The target is the protein with UniProt accession C3MJB8.

Target sequence: MRIKNKIKKRIIELIELAYITARKGDLELAREYIKLAEMYSRKGRIKIPLKYKRMFCRKCYTPLITGVTERRRIRSKILIRTCLICNWQRRYVLSRNKGSNKEN

Starting antibody Fv, with heavy (HC) and light (LC) chains each numbered sequentially: VH: EVQLLESGGDLVQPGGSLRLSCAASGFTFDDHAMSWVRQAPGKGLEWVSWISGRGYVTEYADSVKGRFTISRDNSQNTLYLQMNSLRVEDTAVYICAREDHDFWQGYDYFDHWGQGTLVTVSS VL: DIQMTQSPSSLSASVGDRVTITCRASQSIRSQLAWFQQKPGKAPKSLIYAASSRQSKVPTQFSGSGSGTDFTLTISSLQPEDFATYYCQQSYSTPYTFGGGTKVEIK

The two are predicted to dock like this:
Amino acid sequence: MRIKNKIKKRIIELIELAYITARKGDLELAREYIKLAEMYSRKGRIKIPLKYKRMFCRKCYTPLITGVTERRRIRSKILIRTCLICNWQRRYVLSRNKGSNKEN
Amino acid sequence: EVQLLESGGDLVQPGGSLRLSCAASGFTFDDHAMSWVRQAPGKGLEWVSWISGRGYVTEYADSVKGRFTISRDNSQNTLYLQMNSLRVEDTAVYICAREDHDFWQGYDYFDHWGQGTLVTVSS
Amino acid sequence: DIQMTQSPSSLSASVGDRVTITCRASQSIRSQLAWFQQKPGKAPKSLIYAASSRQSKVPTQFSGSGSGTDFTLTISSLQPEDFATYYCQQSYSTPYTFGGGTKVEIK
């Protein structure tokens, strides 16, 4: 296995572990997992996939759990996510295909 | 187009082992967490196990912890449930369920279900 | 574990009736509650997630409401195809848990 692929798997593993740790209430440990994943990403120059970047606060590294560690508001075509730990906000432009609802 | 097809259900004796498979098609398999849910004959639904999309995190119901192992092979688009030390109370239809994420509301939910495979543990 | 208490366990109703099914969680699950429909011998079908969000292609007679511990599925005008068993399910924390089901019978 190539070293970059091994590091990328470790980054994703840490972010997934951080999320479940935060759901169980241990935010301090969860933030440490995210910080470690970010360190591996910087040191290895490996981009974290967008899906996983959206799973945590980019300022305080808290995993974002809707209604627990983050608040969501939709105004017009803009989603606003607010980290409830540090109040950092990020805005997303809505489209028919972004953040999709299921259409059958 | 999304399809989930379970297989491997059988009649087994108490203490036996069985491996279930769930073949997935019509979607990007490793983007979705998956669960096994079971339904005893004439009874309601009981969640059994969960696995993250890339497979690094697993969770189990207390009733199966230590006996069942959930796994996935993302190159084969297949979810597995290895069942060891089977008991009569494990008799059920075992159904795989796909989890989806609504990014805009921020919630996870089961959006597709297989038809299930029957496991009977008797005598 | 979060216990989900669903009522009634069964009911009979006529086509056109308004049907209400309730689900109570043993602790707050905020809005992380889903409703499923299951017909005999068939896979469950997802109806409602996030307490009130209707899945696509789900008919408009189905609606969900509630937050915290008390949740309701309403069928505003019962149709012949709505004969089924209905389950609520929390996804707030593992283990995910289901209500005991409500069998809806059509005369």
């Amino acid at each position: 296995m190539r070293i970059k692929n091994k590091i990328k798997k470790r980054i994703i593993e840490l972010i997934e572990l951080a999320y479940i740790t935060a759901r169980k209430g241990d935010l301090e440990l969860a933030r440490e997992y995210i910080k470690l994943a970010e360190m591996y990403s910087r040191k290895g120059r490996i981009k974290i996939p967008l899906k996983y970047k959206r799973m945590f606060c980019r300022k305080c590294y808290t995993p974002l759990i809707t209604g627990v560690t983050e608040r969501r508001r939709i105004r017009s075509k803009i989603l606003i996510r607010t980290c409830l730990i540090c109040n950092w906000q990020r805005r997303y432009v809505l489209s028919r295909n972004k953040g999709s609802n299921k259409e059958n | 187009e999304v399809q989930l097809l379970e297989s491997g259900g059988d009649l087994v004796q108490p203490g036996g082992s069985l491996r279930l498979s769930c073949a997935a098609s019509g979607f990007t398999f490793d983007d979705h967490a998956m669960s096994w849910v079971r339904q005893a004959p004439g009874k309601g639904l009981e969640w059994v196990s969960w696995i993250s999309g890339r497979g690094y995190v697993t969770e189990y119901a207390d009733s199966v912890k230590g006996r069942f192992t959930i796994s996935r092979d993302n190159s084969q688009n297949t979810l597995y449930l290895q069942m060891n030390s089977l008991r009569v109370e494990d008799t059920a239809v075992y159904i795989c369920a796909r989890e989806d994420h609504d990014f805009w509301q921020g919630y996870d939910y089961f959006d597709h279900w297989g038809q299930g495979t029957l496991v009977t543990v008797s005598s | 574990d979060i216990q989900m208490t669903q009522s009634p366990s069964s009911l009979s109703a006529s086509v056109g009736d308004r049907v209400t099914i309730t689900c109570r969680a043993s602790q707050s699950i905020r809005s992380q509650l889903a409703w499923f429909q299951q017909k005999p011998g068939k896979a469950p079908k997802s109806l409602i997630y996030a307490a009130s969000s209707r899945q696509s292609k789900v008919p408009t007679q189905f609606s969900g409401s509630g937050s915290g511990t008390d949740f309701t599925l309403t069928i505003s005008s019962l149709q012949p195809e709505d004969f089924a068993t209905y389950y609520c399910q929390q996804s707030y924390s593992t283990p995910y848990t289901f209500g005991g089901g409500t069998k809806v019978e059509i005369k």

Nothing here has been measured: all structures and all changes in binding are computed predictions.

## Step 1: HC R54L and V57K

With HC R54L and V57K together, predicted affinity is far lower. In the starting design, HC Arg54 rests against target Ile12, and HC Val57 against Glu16, Leu17 and Ile20 of the same helix. The variant cannot be placed reliably, so its contacts are unknown. A charged lysine may be ill suited to this partly hydrophobic patch, but neither edit can be blamed alone. The starting design remains the baseline.

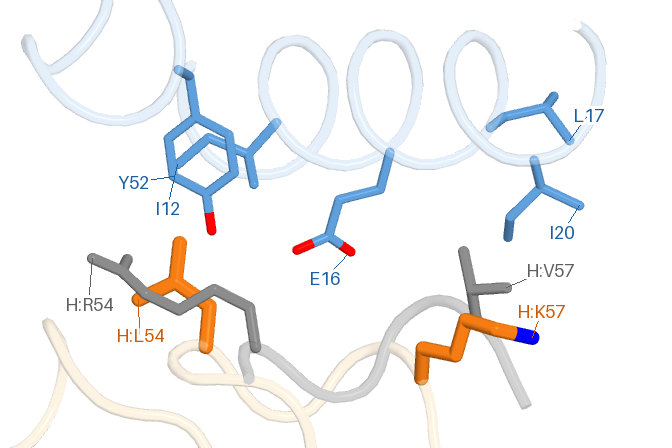
HC R54L and V57K near target Ile12, Glu16, Leu17 and Ile20, with old side chains gray, new ones orange and target residues blue. Dashes in these pictures mark polar contacts in a single prediction; the text follows the consensus of the predictions, so the two can differ.

## Step 2: HC V57T and D108Y

The pair HC V57T and D108Y comes out ahead in the prediction and is carried forward. Threonine resembles valine in shape but bears a hydroxyl: it stays against target Glu16 and Ile20, gives up Leu17 and adds a hydrogen bond to Glu16. HC residue 108 only grazes target Tyr19, before and after. Nearby, HC Tyr56 gains contact with target Glu16, while HC Arg54 eases off target Ile12. The new bond is a plausible contributor, though the two edits are not separated.

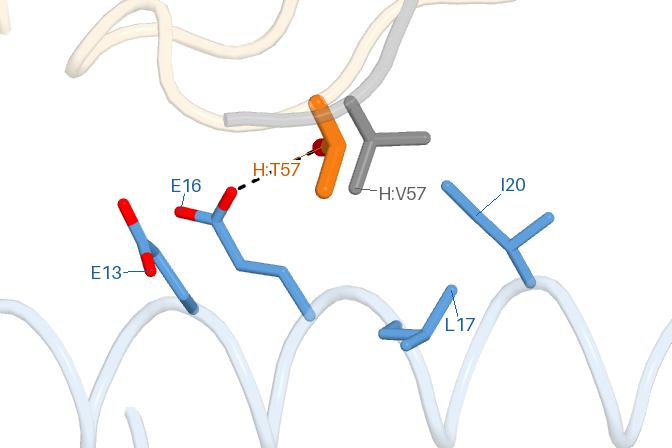
HC V57T beside target Glu13, Glu16, Leu17 and Ile20.

## Step 3: HC H101Y

HC H101Y outperforms the baseline in silico and is kept. The histidine has no lasting partner on the target, whereas tyrosine hydrogen-bonds to target Arg72 and lies against target Asn101. The longer side chain probably spans a gap that histidine cannot.

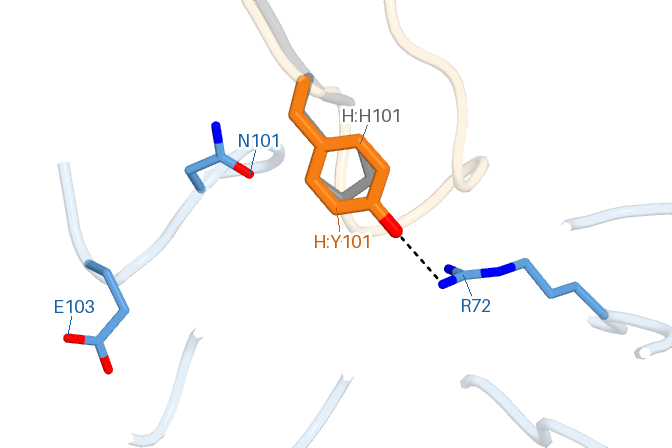
HC H101Y with target Arg72, Asn101 and Glu103.

## Step 4: HC S52Y

HC S52Y comes out far behind in the prediction and is dropped. Serine hydrogen-bonds to target Glu16; tyrosine replaces that bond with packing against target Glu16 and Met55. The disturbance spreads: HC Thr57 loses its packing with target Glu16, HC Tyr107 leaves target Thr66, and LC Arg30 moves its hydrogen bond from the backbone of target Gly67 to that of Thr66. The ring seems too bulky to fit without unsettling the wider interface.

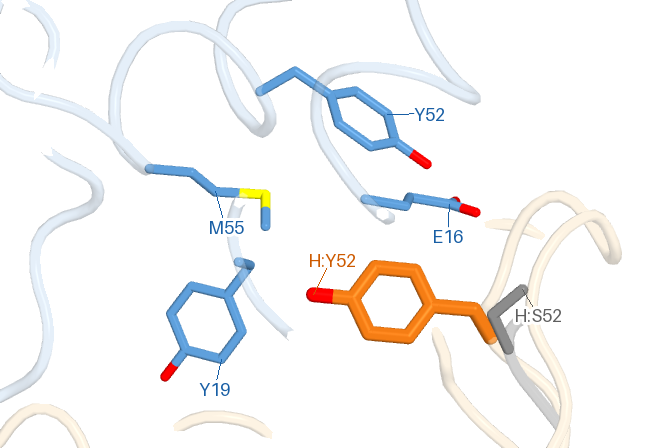
HC S52Y among target Glu16, Tyr19, Tyr52 and Met55.

## Step 5: HC F103Y

Predicted affinity is lower with HC F103Y, so phenylalanine stays. Its ring nestles among the target's Arg54, Leu79, Arg81 and Tyr92. Tyrosine keeps the backbone hydrogen bond to target Arg72 but leaves this cluster for target Glu103, and neighboring HC Trp104 loses its own backbone bond to Arg72. The added hydroxyl may be hard to accommodate where the plain ring sits.

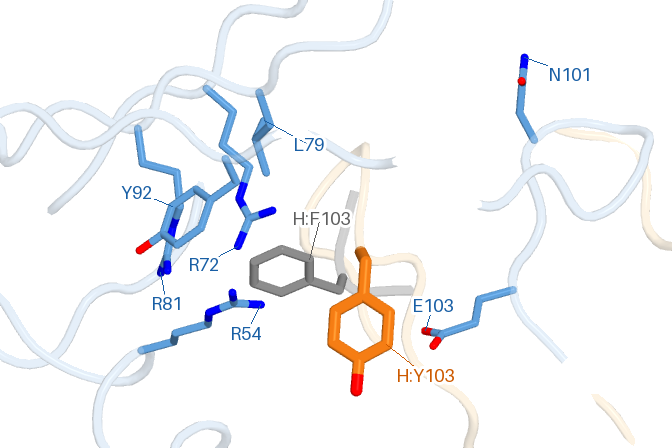
HC F103Y with the target's Arg54, Arg72, Leu79, Arg81, Tyr92 and Glu103.

## Step 6: LC Q32N

LC Q32N leaves predicted affinity about the same, and the baseline stands. Glutamine only brushes target Thr66, and the shorter asparagine makes no consistent contact, so there is apparently little to lose. HC Trp104 picks up target Val93 without evident benefit.

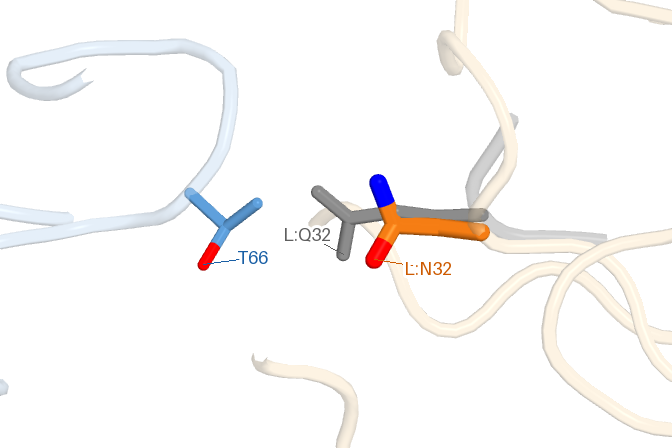
LC Q32N near target Thr66.

## Step 7: LC Q32W

With LC Q32W, predicted affinity is far higher, and the edit joins the baseline. Where glutamine hardly reaches the target, tryptophan lies against target Ile65 and Thr66 and hydrogen-bonds to the Thr66 backbone. HC Thr57 also gains contact with target Leu17. The indole offers a broad nonpolar face together with an NH donor, a combination that likely suits this target loop.

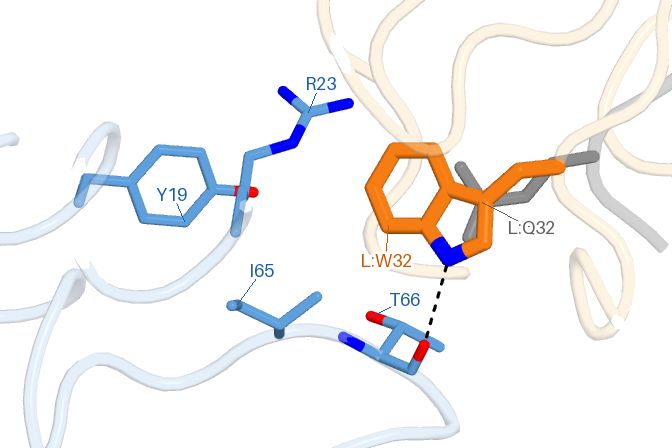
LC Q32W with target Tyr19, Arg23, Ile65 and Thr66.

## Step 8: HC T57H

HC T57H draws level with the baseline in silico and is not adopted. Histidine retains threonine's packing with target Glu16, Leu17 and Ile20 and extends it to Glu13, hydrogen-bonding to that residue's backbone instead of to Glu16. Meanwhile HC Ser52 loses its bond to target Glu16, and LC Arg30 its packing with target Gly67. Gains and losses appear to cancel.

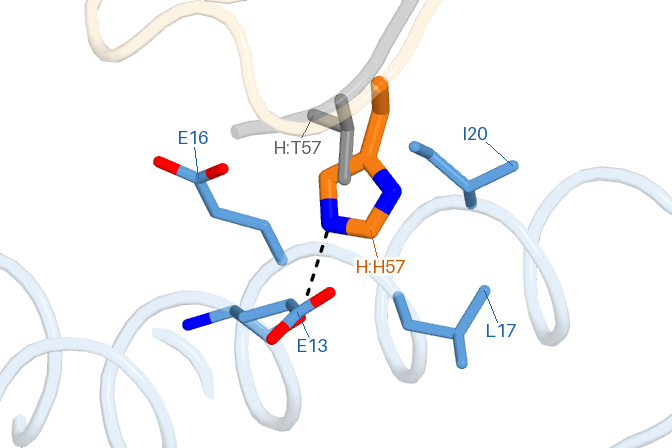
HC T57H beside target Glu13, Glu16, Leu17 and Ile20.

## Step 9: HC R54A

The prediction hardly moves with HC R54A, so the baseline holds. Arginine skims target Ile12, Glu16 and Tyr52, and alanine still skims the latter two. Elsewhere, contacts form with target Asn101 while others with Leu17, Ile65 and Gly67 lapse. The long, charged side chain seems to contribute little.

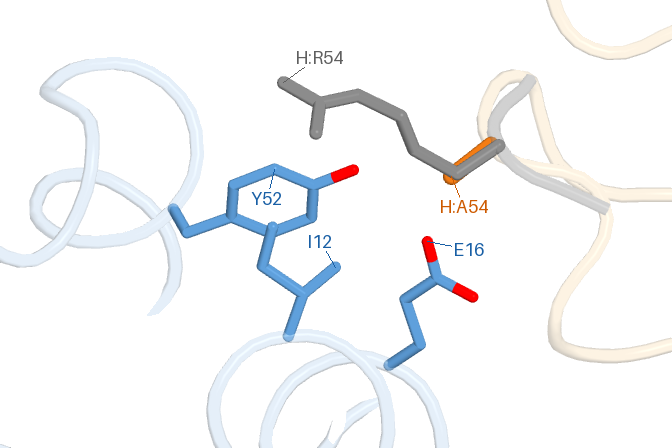
HC R54A near target Ile12, Glu16 and Tyr52.

## Step 10: LC Y92S

LC Y92S comes out about even in the prediction and is not kept. Serine loses the ring's contact with target Val68 but preserves the hydrogen bond from the binder backbone to target Arg23, which needs no particular side chain. Packing with target Leu17, Ile65 and Arg81 also slips, perhaps offset by new HC bonds to target Ser100 and Lys102.

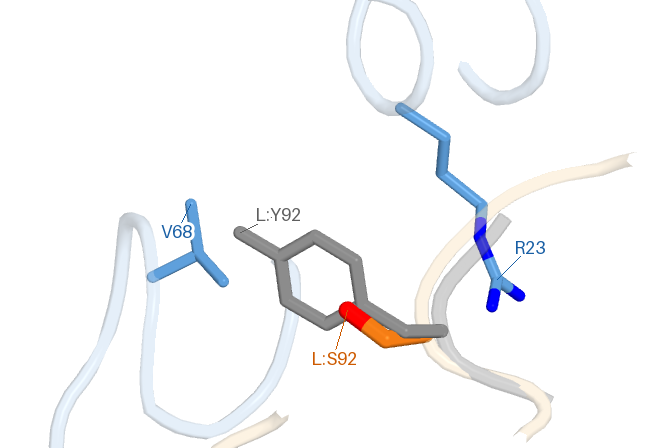
LC Y92S with target Arg23 and Val68.

## Step 11: HC R54S

HC R54S comes out slightly ahead in the prediction and enters the baseline. In place of arginine's glancing contacts, serine hydrogen-bonds to target Glu16, joining HC Ser52 and Thr57 around that residue. Since alanine makes no difference here, the hydroxyl is the likely source of the gain. The loss of packing between HC Thr57 and target Leu17, and between HC Phe103 and target Arg81, may limit it.

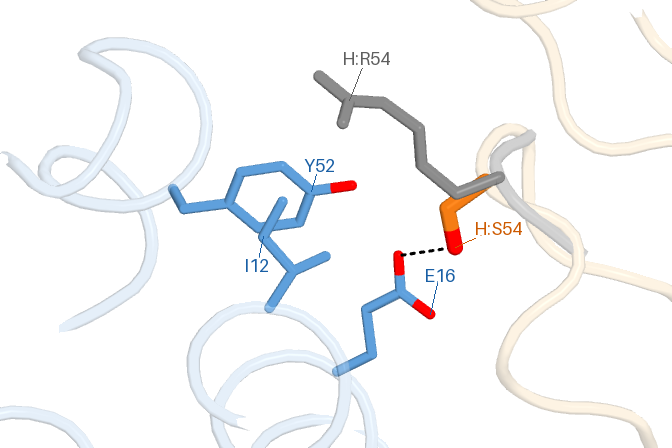
HC R54S near target Ile12, Glu16 and Tyr52.

## Step 12: HC D30Q

Predicted affinity is essentially unchanged by HC D30Q, and aspartate stays. It makes only marginal contact with target Lys51, and glutamine holds no steady contact, suggesting that the charge matters little. HC Phe103 and Trp104 gain target Asn101, while Trp104 lets go of target Leu79.

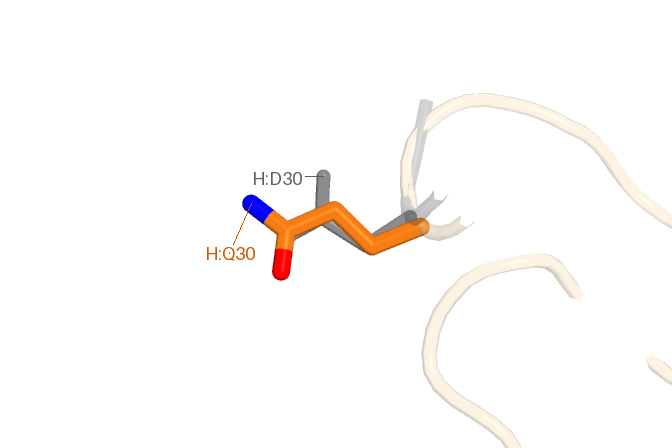
HC D30Q, with no target residue close enough to be drawn.

## Step 13: LC W32S

LC W32S underperforms in silico, so tryptophan is retained. Serine loses both the packing against target Ile65 and Thr66 and the bond to the Thr66 backbone, presumably because it is too short to reach. New contacts from HC Asp31 and Ala33 to the target's C-terminal tail do not make up the difference.

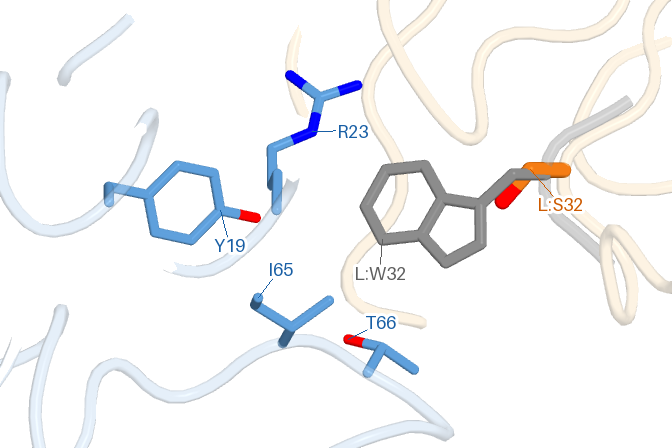
LC W32S with target Tyr19, Arg23, Ile65 and Thr66.

## Step 14: HC F103E

HC F103E roughly matches the baseline in silico and is not taken up. Glutamate keeps the backbone bond to target Arg72 but loses the ring's contacts with the target's Arg54, Leu79 and Tyr92. The binder also shifts: HC Val2 and Asp102 meet target Glu103 and Lys98, respectively, while HC Thr57 leaves target Ile20 and HC Trp104 leaves target Leu79. The contacts do not readily explain why glutamate is tolerated when tyrosine is not.

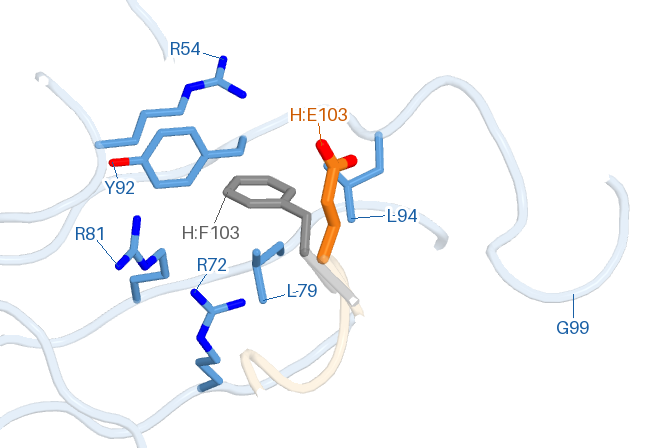
HC F103E with the target's Arg54, Arg72, Leu79, Arg81 and Tyr92.

## What the target wants

The best design of the series carries HC R54S, V57T, H101Y and D108Y with LC Q32W, and its predicted affinity is far higher than that of the start.

Final sequence: VH: EVQLLESGGDLVQPGGSLRLSCAASGFTFDDHAMSWVRQAPGKGLEWVSWISGSGYTTEYADSVKGRFTISRDNSQNTLYLQMNSLRVEDTAVYICAREDYDFWQGYYYFDHWGQGTLVTVSS VL: DIQMTQSPSSLSASVGDRVTITCRASQSIRSWLAWFQQKPGKAPKSLIYAASSRQSKVPTQFSGSGSGTDFTLTISSLQPEDFATYYCQQSYSTPYTFGGGTKVEIK

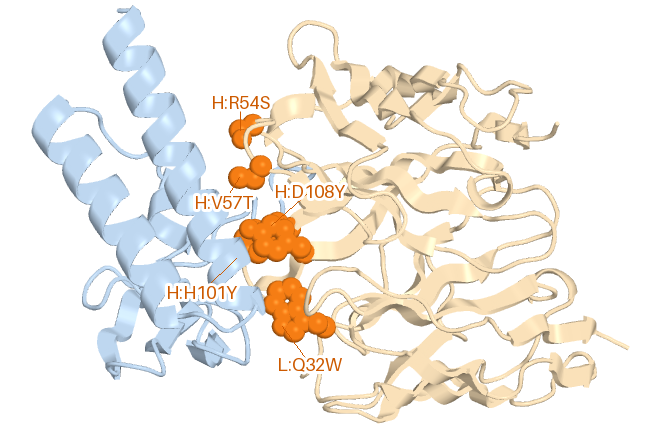
The whole final complex, with the target pale blue, the binder pale orange and side chains that differ from the start as orange spheres.

The final interface is modelled with confidence. Along the target helix bearing Glu16, the predictions favor small hydroxyl side chains at HC 52, 54 and 57, with histidine tolerated at 57. Around them, HC Tyr56 covers target Lys9, Ile12 and Glu13, HC Trp50 and Tyr108 meet target Ile20 and Tyr19, respectively, and HC Glu59 forms a salt bridge with target Lys24.

At the target's strands, they favor aromatic residues: HC Tyr101 to hydrogen-bond with target Arg72, and HC Phe103 and Trp104 to bond to it through their backbones while their rings cover the patch around target Leu79. At the target's Ile65–Thr66 loop, they strongly favor tryptophan at LC 32 over smaller polar residues. HC 30 and LC 92 appear more permissive.

The predictions disfavor a bulky ring at HC 52, tyrosine at HC 103, and leucine at HC 54 combined with lysine at HC 57. Extra contacts with the target's C-terminal tail are not, by themselves, a reliable sign of higher predicted affinity.